Designing an antibody Fv against ribonuclease VapC

Our target is the bacterial ribonuclease VapC: MASFFVDTNVFLRFLTNDDPAKAKRAETLFRDALRGKVKLATSLLVIAEIVWTLESFYKLEKSDIAAKVEKILNTPNLFCPETPLLFMALDLYVHANIDFVDAYNAFHMKEQGLTEILTYDRKHFARIPWVQIGEL

We start from this Fv, with its heavy chain (HC) and light chain (LC) each numbered sequentially: VH: EVQLVQSGGDLVQPGGSLRLSCAVSGFTFRSYWYTWVRQAPGRGLEWVSLIFVSGNTFYADSVKGRFTISRDNSKNTLYLQMNSLRVEDTAVYYCARQNDNEDSGYSFAYWGQGTLVTVSS VL: DIQMTQSPSALSASVGDRVTITCQASQDVYDNLNWYQQKPGKAPKLLIYDASNLQTGVPSRFSGGGSGTDFTFTISSLQPEDIATYYCHQYVSGSFTFGQGTKVELK

Computed backbone of the complex, before any changes:
């Protein structure tokens, strides 16, 4: 069982080092998780917020964002729901010109056995092999 | 210098099996998408299969259930396992790697030299 | 599957001529379309991606345009090294299909 939930801004300090003191404290926290001293949890909504913030506010390239998020998801004793889908969503995010949330939803709908989506973003969803664009 | 070197082409009988290989060098193999495209003699190009970095795979309807695309990141090699071969599978088979630019992953910028597969009795 | 029809299937032109090839999709493919060049005995070469973007290292005499179901590929001034077959390729919803090709020859 996790001992603590980790909010978005803790990850952002660690990933950006825009506040060195807070970044060092976050690094210590994740090192303690690596060593098994604490068990941490977060949510897929925190992951989505990290991606959006790194792209929109920090203006990082998609491949840099994906590498940073993969580092978080690979942290021992840090638990996030649907981690396999998040890795697959990062692949589409970097390579298919698709927003991260849209890529996640494409895999999420596939897990539900759904292949047809209703969307106004037809062009981008049409790039996803298992997705069919429904009528609006 | 990105190089894709193909092997495994042969003459086989209908119903037979064959495994094509595509050895990749000059970059980080595991970070890219790969595809197989074939061309029957005197005919146009036909897409066969695609594999993502995540390992998800996709196939043309004409080969689904008979062909399997795979990758071995430790050997920097892409494979196409072809089972239940038919005469209409006779073609030059090309492997290809996706474009370098982010967001252009369904465009294929680097190609192997092609290998001939002949299916006849 | 989405059918891609190229026109013409073959053409002859002189050095310096403007060459235009069209590609028509049986349904909307948006701008999810590439153009490839293939010389005899060689693998395809990517020229244009996402309908209109020129691939790095490709001469500026090549261009692409259109969207939806109707696409054009243009060589502004044909050169001898442009003798090849040209293919459009769409990538919509797992239906990755090529046009039948357009063979370009010198007069």
């Amino acid at each position: 069982m996790a001992s603590f939930f980790v909010d978005t801004n803790v990850f952002l300090r660690f990933l950006t080092n825009d506040d060195p003191a807070k970044a060092k404290r976050a690094e210590t926290l994740f090192r303690d998780a690596l060593r098994g001293k604490v068990k941490l949890a977060t949510s897929l909504l925190v992951i989505a917020e990290i991606v959006w913030t790194l792209e929109s506010f920090y203006k990082l390239e998609k491949s840099d964002i994906a590498a940073k998020v993969e580092k978080i998801l690979n942290t021992p004793n840090l638990f996030c729901p649907e981690t396999p889908l998040l890795f697959m969503a990062l692949d589409l995010y970097v390579h298919a010109n698709i927003d991260f949330v849209d890529a996640y939803n494409a895999f999420h709908m596939k897990e539900q056995g759904l292949t047809e989506i209703l969307t106004y973003d037809r062009k981008h969803f049409a790039r996803i092999p298992w997705v069919q664009i429904g009528e609006l | 210098e990105v190089q894709l070197v193909q092997s495994g082409g042969d003459l086989v009988q209908p119903g037979g099996s064959l495994r094509l290989s595509c050895a990749v060098s000059g970059f980080t193999f595991r970070s890219y998408w790969y595809t197989w495209v074939r061309q029957a003699p005197g005919r146009g190009l036909e897409w066969v299969s695609l594999i993502f970095v995540s390992g998800n795979t996709f196939y043309a309807d004409s080969v689904k259930g008979r062909f399997t695309i795979s990758r071995d990141n430790s050997k920097n090699t892409l494979y196409l396992q072809m089972n239940s071969l038919r005469v209409e599978d006779t073609a030059v088979y090309y492997c290809a790697r996706q474009n370098d630019n982010e967001d252009s992953g369904y465009s294929f910028a680097y190609w192997g030299q092609g290998t001939l597969v002949t299916v006849s009795s | 599957d989405i059918q891609m029809t190229q026109s013409p299937s073959a053409l002859s032109a002189s050095v310096g001529d403007r060459v235009t090839i069209t590609c028509q999709a049986s349904q909307d493919v948006y701008d999810n379309l590439n153009w490839y060049q293939q010389k005899p005995g060689k693998a395809p070469k990517l020229l244009i991606y996402d309908a209109s973007n020129l691939q790095t290292g490709v001469p500026s005499r090549f261009s692409g345009g259109g969207s939806g179901t109707d696409f054009t590929f243009t060589i502004s001034s044909l050169q001898p090294e442009d003798i090849a077959t040209y293919y459009c390729h769409q990538y919509v919803s797992g239906s990755f299909t090529f046009g039948q090709g357009t063979k370009v020859e010198l007069k």

Nobody has measured binding here; every structure and outcome I describe is a computed prediction.

Let's begin with HC F52->V, replacing a phenylalanine that rests against target L92 and P129. With this substitution, contact with the target should strengthen. The valine sits against target D91, and neighboring HC V53 shifts toward target H95, so a smaller side chain may let the loop settle against that helix. This design becomes the parent, the one we build on.

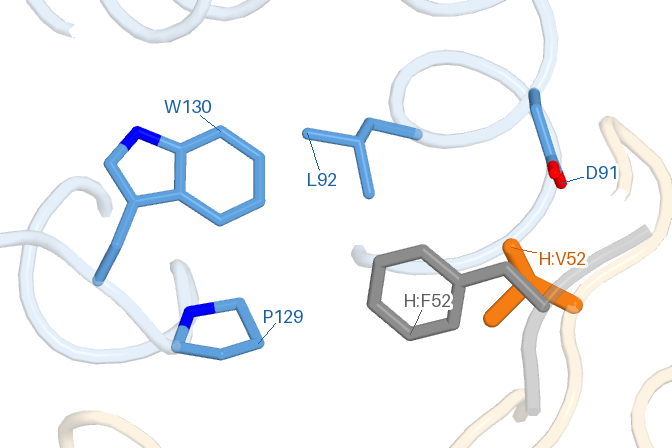
HC F52->V near target D91, L92 and P129, with the old side chain gray, the new one orange and target residues blue. These views use one predicted model apiece and draw its polar contacts as dashes; the discussion ignores those that don't recur across predictions.

Next is HC N56->V/HC D103->G/LC S93->N. The asparagine grazes target M88 and F107, the aspartate bonds to target K62, V94 and N97, and the serine to target A126 and V131. Modeling suggests the binder gains affinity. The valine packs against target M88, and the backbone bonds to target V94 and A126 survive, though the K62 salt bridge goes. Better packing or glycine's flexibility may compensate. We keep all three.

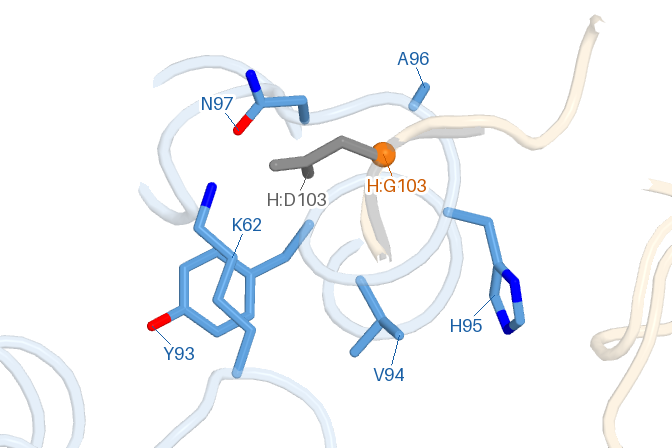
HC D103->G beside target K62, V94 and N97.

Now take HC Y34->M/HC V52->W/HC S54->T. The tyrosine has no lasting contact, the valine touches target D91, and the serine meets target M88 and D91. My summary of the prediction: much worse. Threonine keeps serine's contacts, while tryptophan reaches target L92, F107, P129 and W130. Its bulk may shift the binder, since HC E102 loses its bonds to the target backbone.

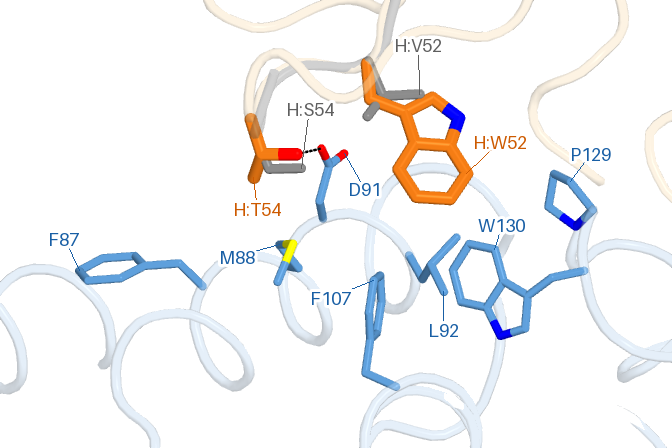
HC V52->W/HC S54->T among target M88, D91, L92 and W130.

In HC F58->I/HC G103->N/HC G105->S, we replace a ring lying on target P129 and W130, and glycines bonded to the backbone of target V94 and H95. The combination is predicted to be unfavorable for binding. New bonds reach target A96 and N97, but both glycine bonds disappear and isoleucine misses target W130, apparently a poor trade.

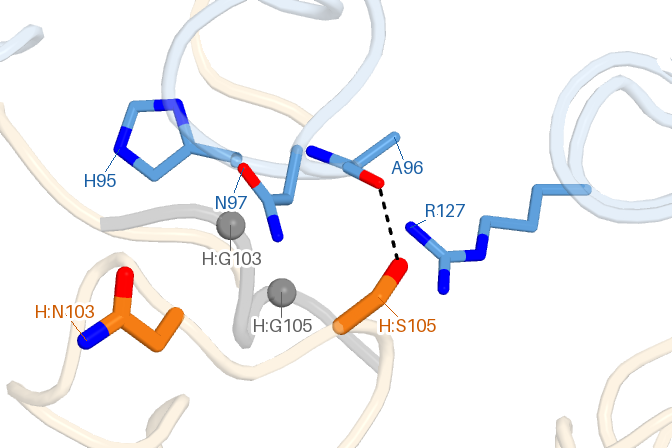
HC G103->N/HC G105->S near target A96 and N97, with the parent laid onto the new pose.

Consider HC W33->Y/HC V56->I/HC Y106->W. The tryptophan engages target D91, L92 and H95, the valine target M88, and the tyrosine target R127. With these substitutions, contact should weaken sharply. The binder cannot be placed reliably, so I have no new contacts to explain why.

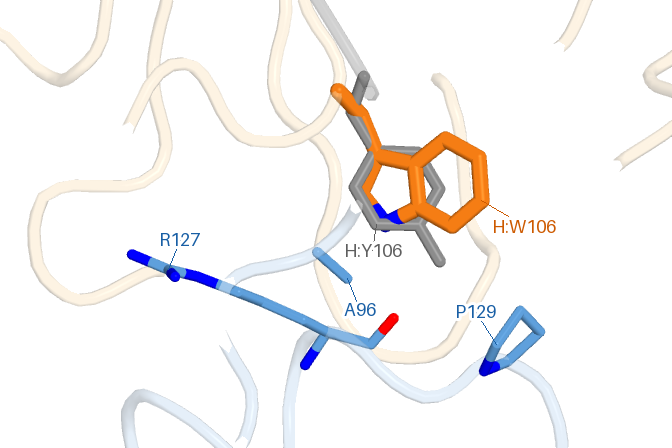
HC Y106->W laid onto the parent's pose, near target A96, R127 and P129.

In HC V53->T/LC F96->Y, the original valine leans on target H95 and bonds through its backbone to target D91; the phenylalanine brushes target P129. Modeling suggests a large loss of affinity. Threonine keeps the bond but loses the packing, and tyrosine remains peripheral. Either added hydroxyl may be unwelcome.

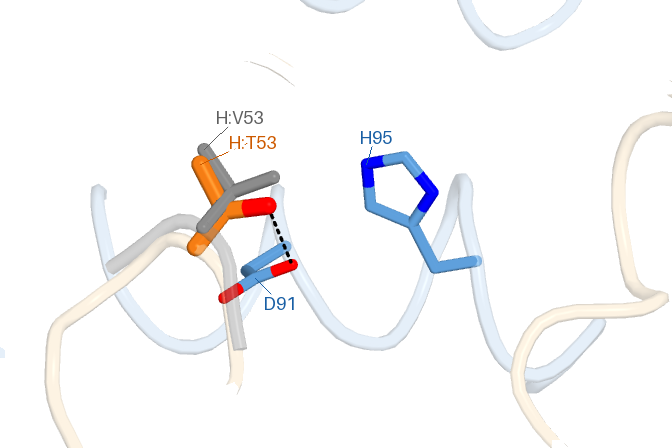
HC V53->T beside target D91 and H95.

What about HC E102->R? The glutamate hydrogen-bonds to target K62 and S63, close to the like charge of target E61. In short, the prediction is far worse. Arginine finds no stable partner, and the loop loses backbone bonds to target V94 and H95. I infer that glutamate's hydrogen bonds anchor this loop and outweigh the repulsion.

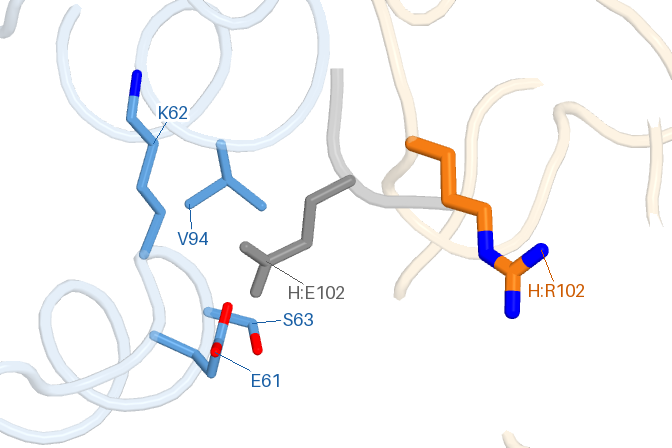
HC E102->R near target E61, K62 and S63.

LC Y91->T/LC F96->G replaces rings that only skim target A126, R127 and P129. The pair is computed to be strongly unfavorable for binding. Neither replacement holds a target contact. So little direct contact hardly explains the drop; perhaps the rings support the surrounding loops.

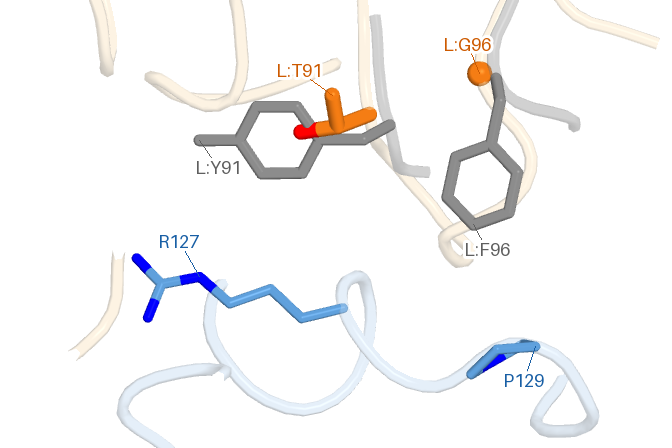
LC Y91->T/LC F96->G near target R127 and P129.

Now comes HC S54->T/HC Q98->E. The serine touches target M88 and bonds to target D91, and the glutamine bonds to target H95. With both applied, contact should strengthen. Threonine, with its extra methyl, also reaches target F87, while glutamate keeps the histidine bond and adds packing. Either could tighten the fit along this helix. This is our new parent.

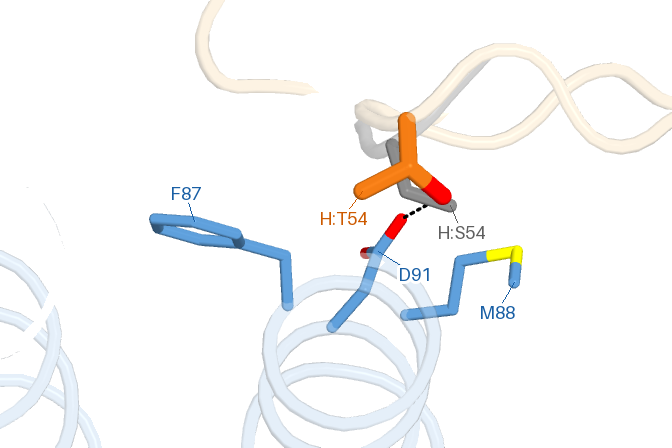
HC S54->T beside target F87, M88 and D91.

LC Y30->I removes a ring spanning target R122, K123 and A126. Modeling suggests the binder roughly retains its affinity. Isoleucine touches only target K123, which loses its salt bridge to LC D31, so this patch seems tolerant. The parent stays.

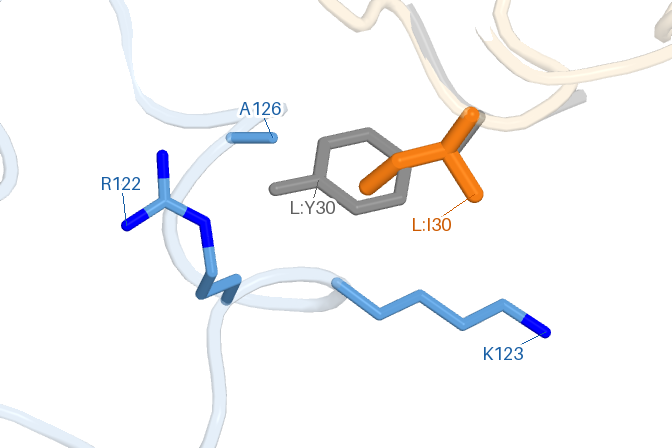
LC Y30->I beside target R122, K123 and A126.

HC E98->D/HC E102->M changes the glutamate holding target H95 and the one holding target K62 and S63. Summed up, the predicted result is much worse. Aspartate keeps its bond but loses packing, and methionine moves to target V94 and H95. As with arginine, a lost anchor is plausible, though the shorter acid may contribute.

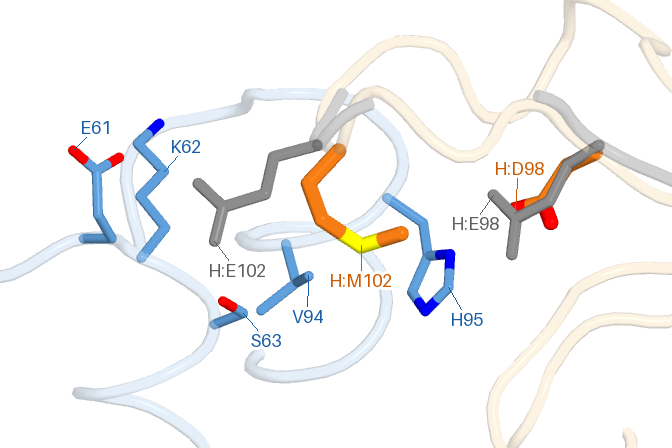
HC E98->D/HC E102->M near target K62, S63, V94 and H95.

In HC S31->T/HC E98->V/LC N32->D, the old serine grazes target H95, the glutamate bonds to it, and the asparagine bonds to target R127. This set is predicted to be highly unfavorable. Aspartate gains a salt bridge to target R127 and threonine a backbone bond to target H95, but valine scarcely reaches that histidine. Losing the glutamate may outweigh both gains.

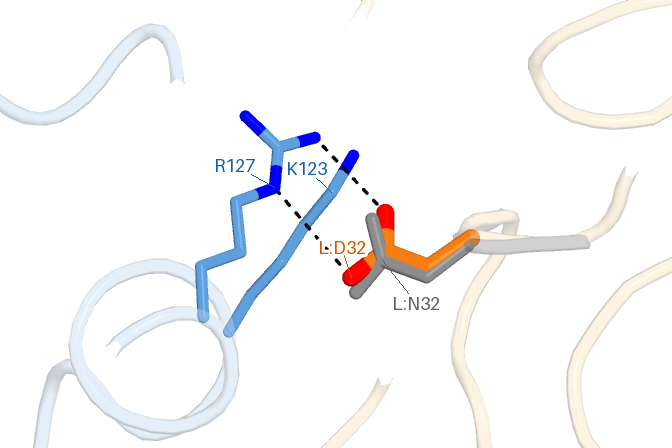
LC N32->D near target K123 and R127.

Take HC G103->R/LC Y30->F/LC F96->V. The glycine bonds to target V94, the tyrosine covers target R122, K123 and A126, and the phenylalanine brushes target P129. Here contact should weaken greatly. The new phenylalanine preserves tyrosine's packing, but arginine loses the backbone bond and valine has no lasting contact. I suspect a distorted loop, lost support, or both.

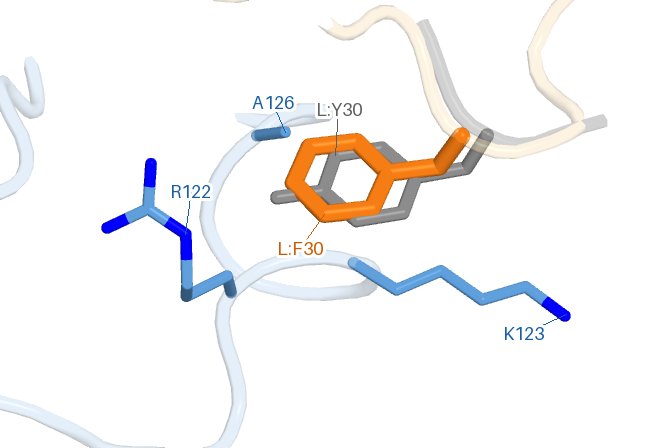
LC Y30->F beside target R122, K123 and A126.

HC R30->S/HC V53->T replaces an arginine with no stable contact and the valine at target D91 and H95. Modeling suggests the binder loses affinity. Threonine adds a bond to target D91, but HC T54 loses one, and packing on target H95 again disappears. The neighboring hydroxyls may compete.

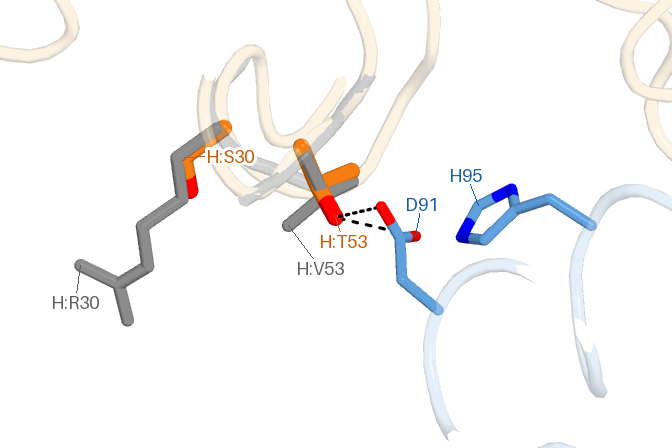
HC R30->S/HC V53->T with target D91 and H95.

In HC G103->A/LC N93->G/LC F96->H, the first two positions make backbone bonds to target V94 and A126, and the ring skims target P129. My verdict on the prediction: far worse. Both bonds persist, alanine touches target N97, and histidine holds no contact. The contacts explain little, although every design replacing LC F96 has fared badly.

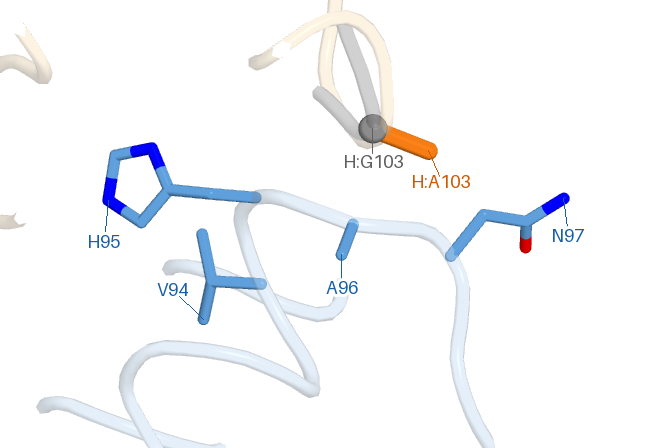
HC G103->A near target V94, H95 and N97.

LC N32->Y/LC G94->I changes an asparagine bonded to target R127 and a glycine just reaching target P129. The pair is predicted to be about neutral for binding. Tyrosine spreads over target K123, A126 and R127, and isoleucine meets target P129, but LC N93 loses its bond to target A126. Gains and losses seem to cancel, and we keep the parent.

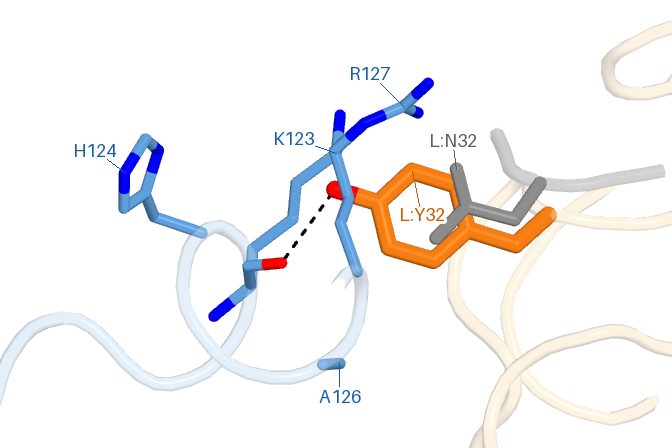
LC N32->Y among target K123, A126 and R127.

HC G103->I replaces just the glycine bonded to the backbone of target V94. With it applied, contact should weaken markedly. Isoleucine loses that bond and only grazes target H95, while HC E102 loses its bonds to target S63. The loop probably needs glycine's small size or backbone freedom.

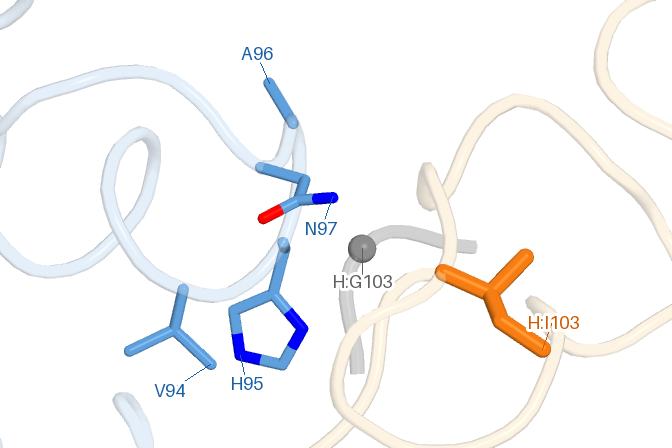
HC G103->I near target V94, H95 and N97.

The best design, predicted to be far better than the start, therefore carries HC F52->V/HC S54->T/HC N56->V/HC Q98->E/HC D103->G/LC S93->N: VH: EVQLVQSGGDLVQPGGSLRLSCAVSGFTFRSYWYTWVRQAPGRGLEWVSLIVVTGVTFYADSVKGRFTISRDNSKNTLYLQMNSLRVEDTAVYYCARENDNEGSGYSFAYWGQGTLVTVSS VL: DIQMTQSPSALSASVGDRVTITCQASQDVYDNLNWYQQKPGKAPKLLIYDASNLQTGVPSRFSGGGSGTDFTFTISSLQPEDIATYYCHQYVNGSFTFGQGTKVELK

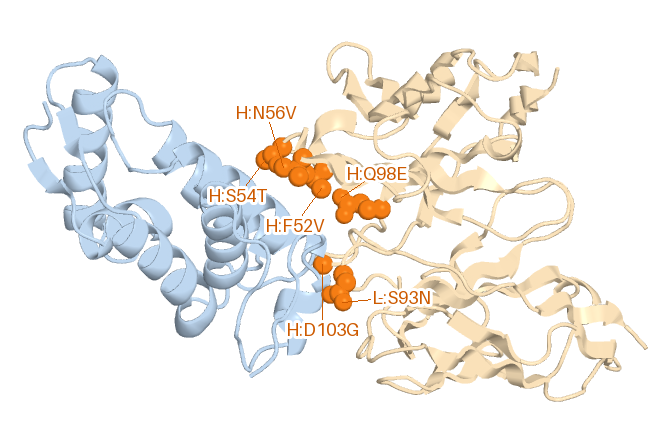
The whole final complex, with the target pale blue, the binder pale orange and the substituted side chains as orange spheres.

So what does VapC want? Along the target helix from F87 to A96, the predictions favor tryptophan at HC 33, compact hydrophobic side chains at HC 52, 53 and 56, threonine at HC 54 for target D91, and glutamate at HC 98 for target H95. Of the retained substitutions, only HC F52->V shows its benefit alone.

They also favor HC E102 accepting hydrogen bonds from target K62 and S63, with glycines at HC 103 and 105 letting backbone meet backbone. Aromatic HC F58 covers target P129 and W130, while HC Y106, acidic LC D31 and polar LC N32 engage target R127. LC 30, 32 and 94 appear to allow some variation.

The predictions argue against a side chain at HC 103 or losing the glutamate at HC 102. Less certainly, because the evidence comes mostly from combined substitutions, they discourage bulk at HC 52, threonine at HC 53 and replacing LC F96, however little it touches the target.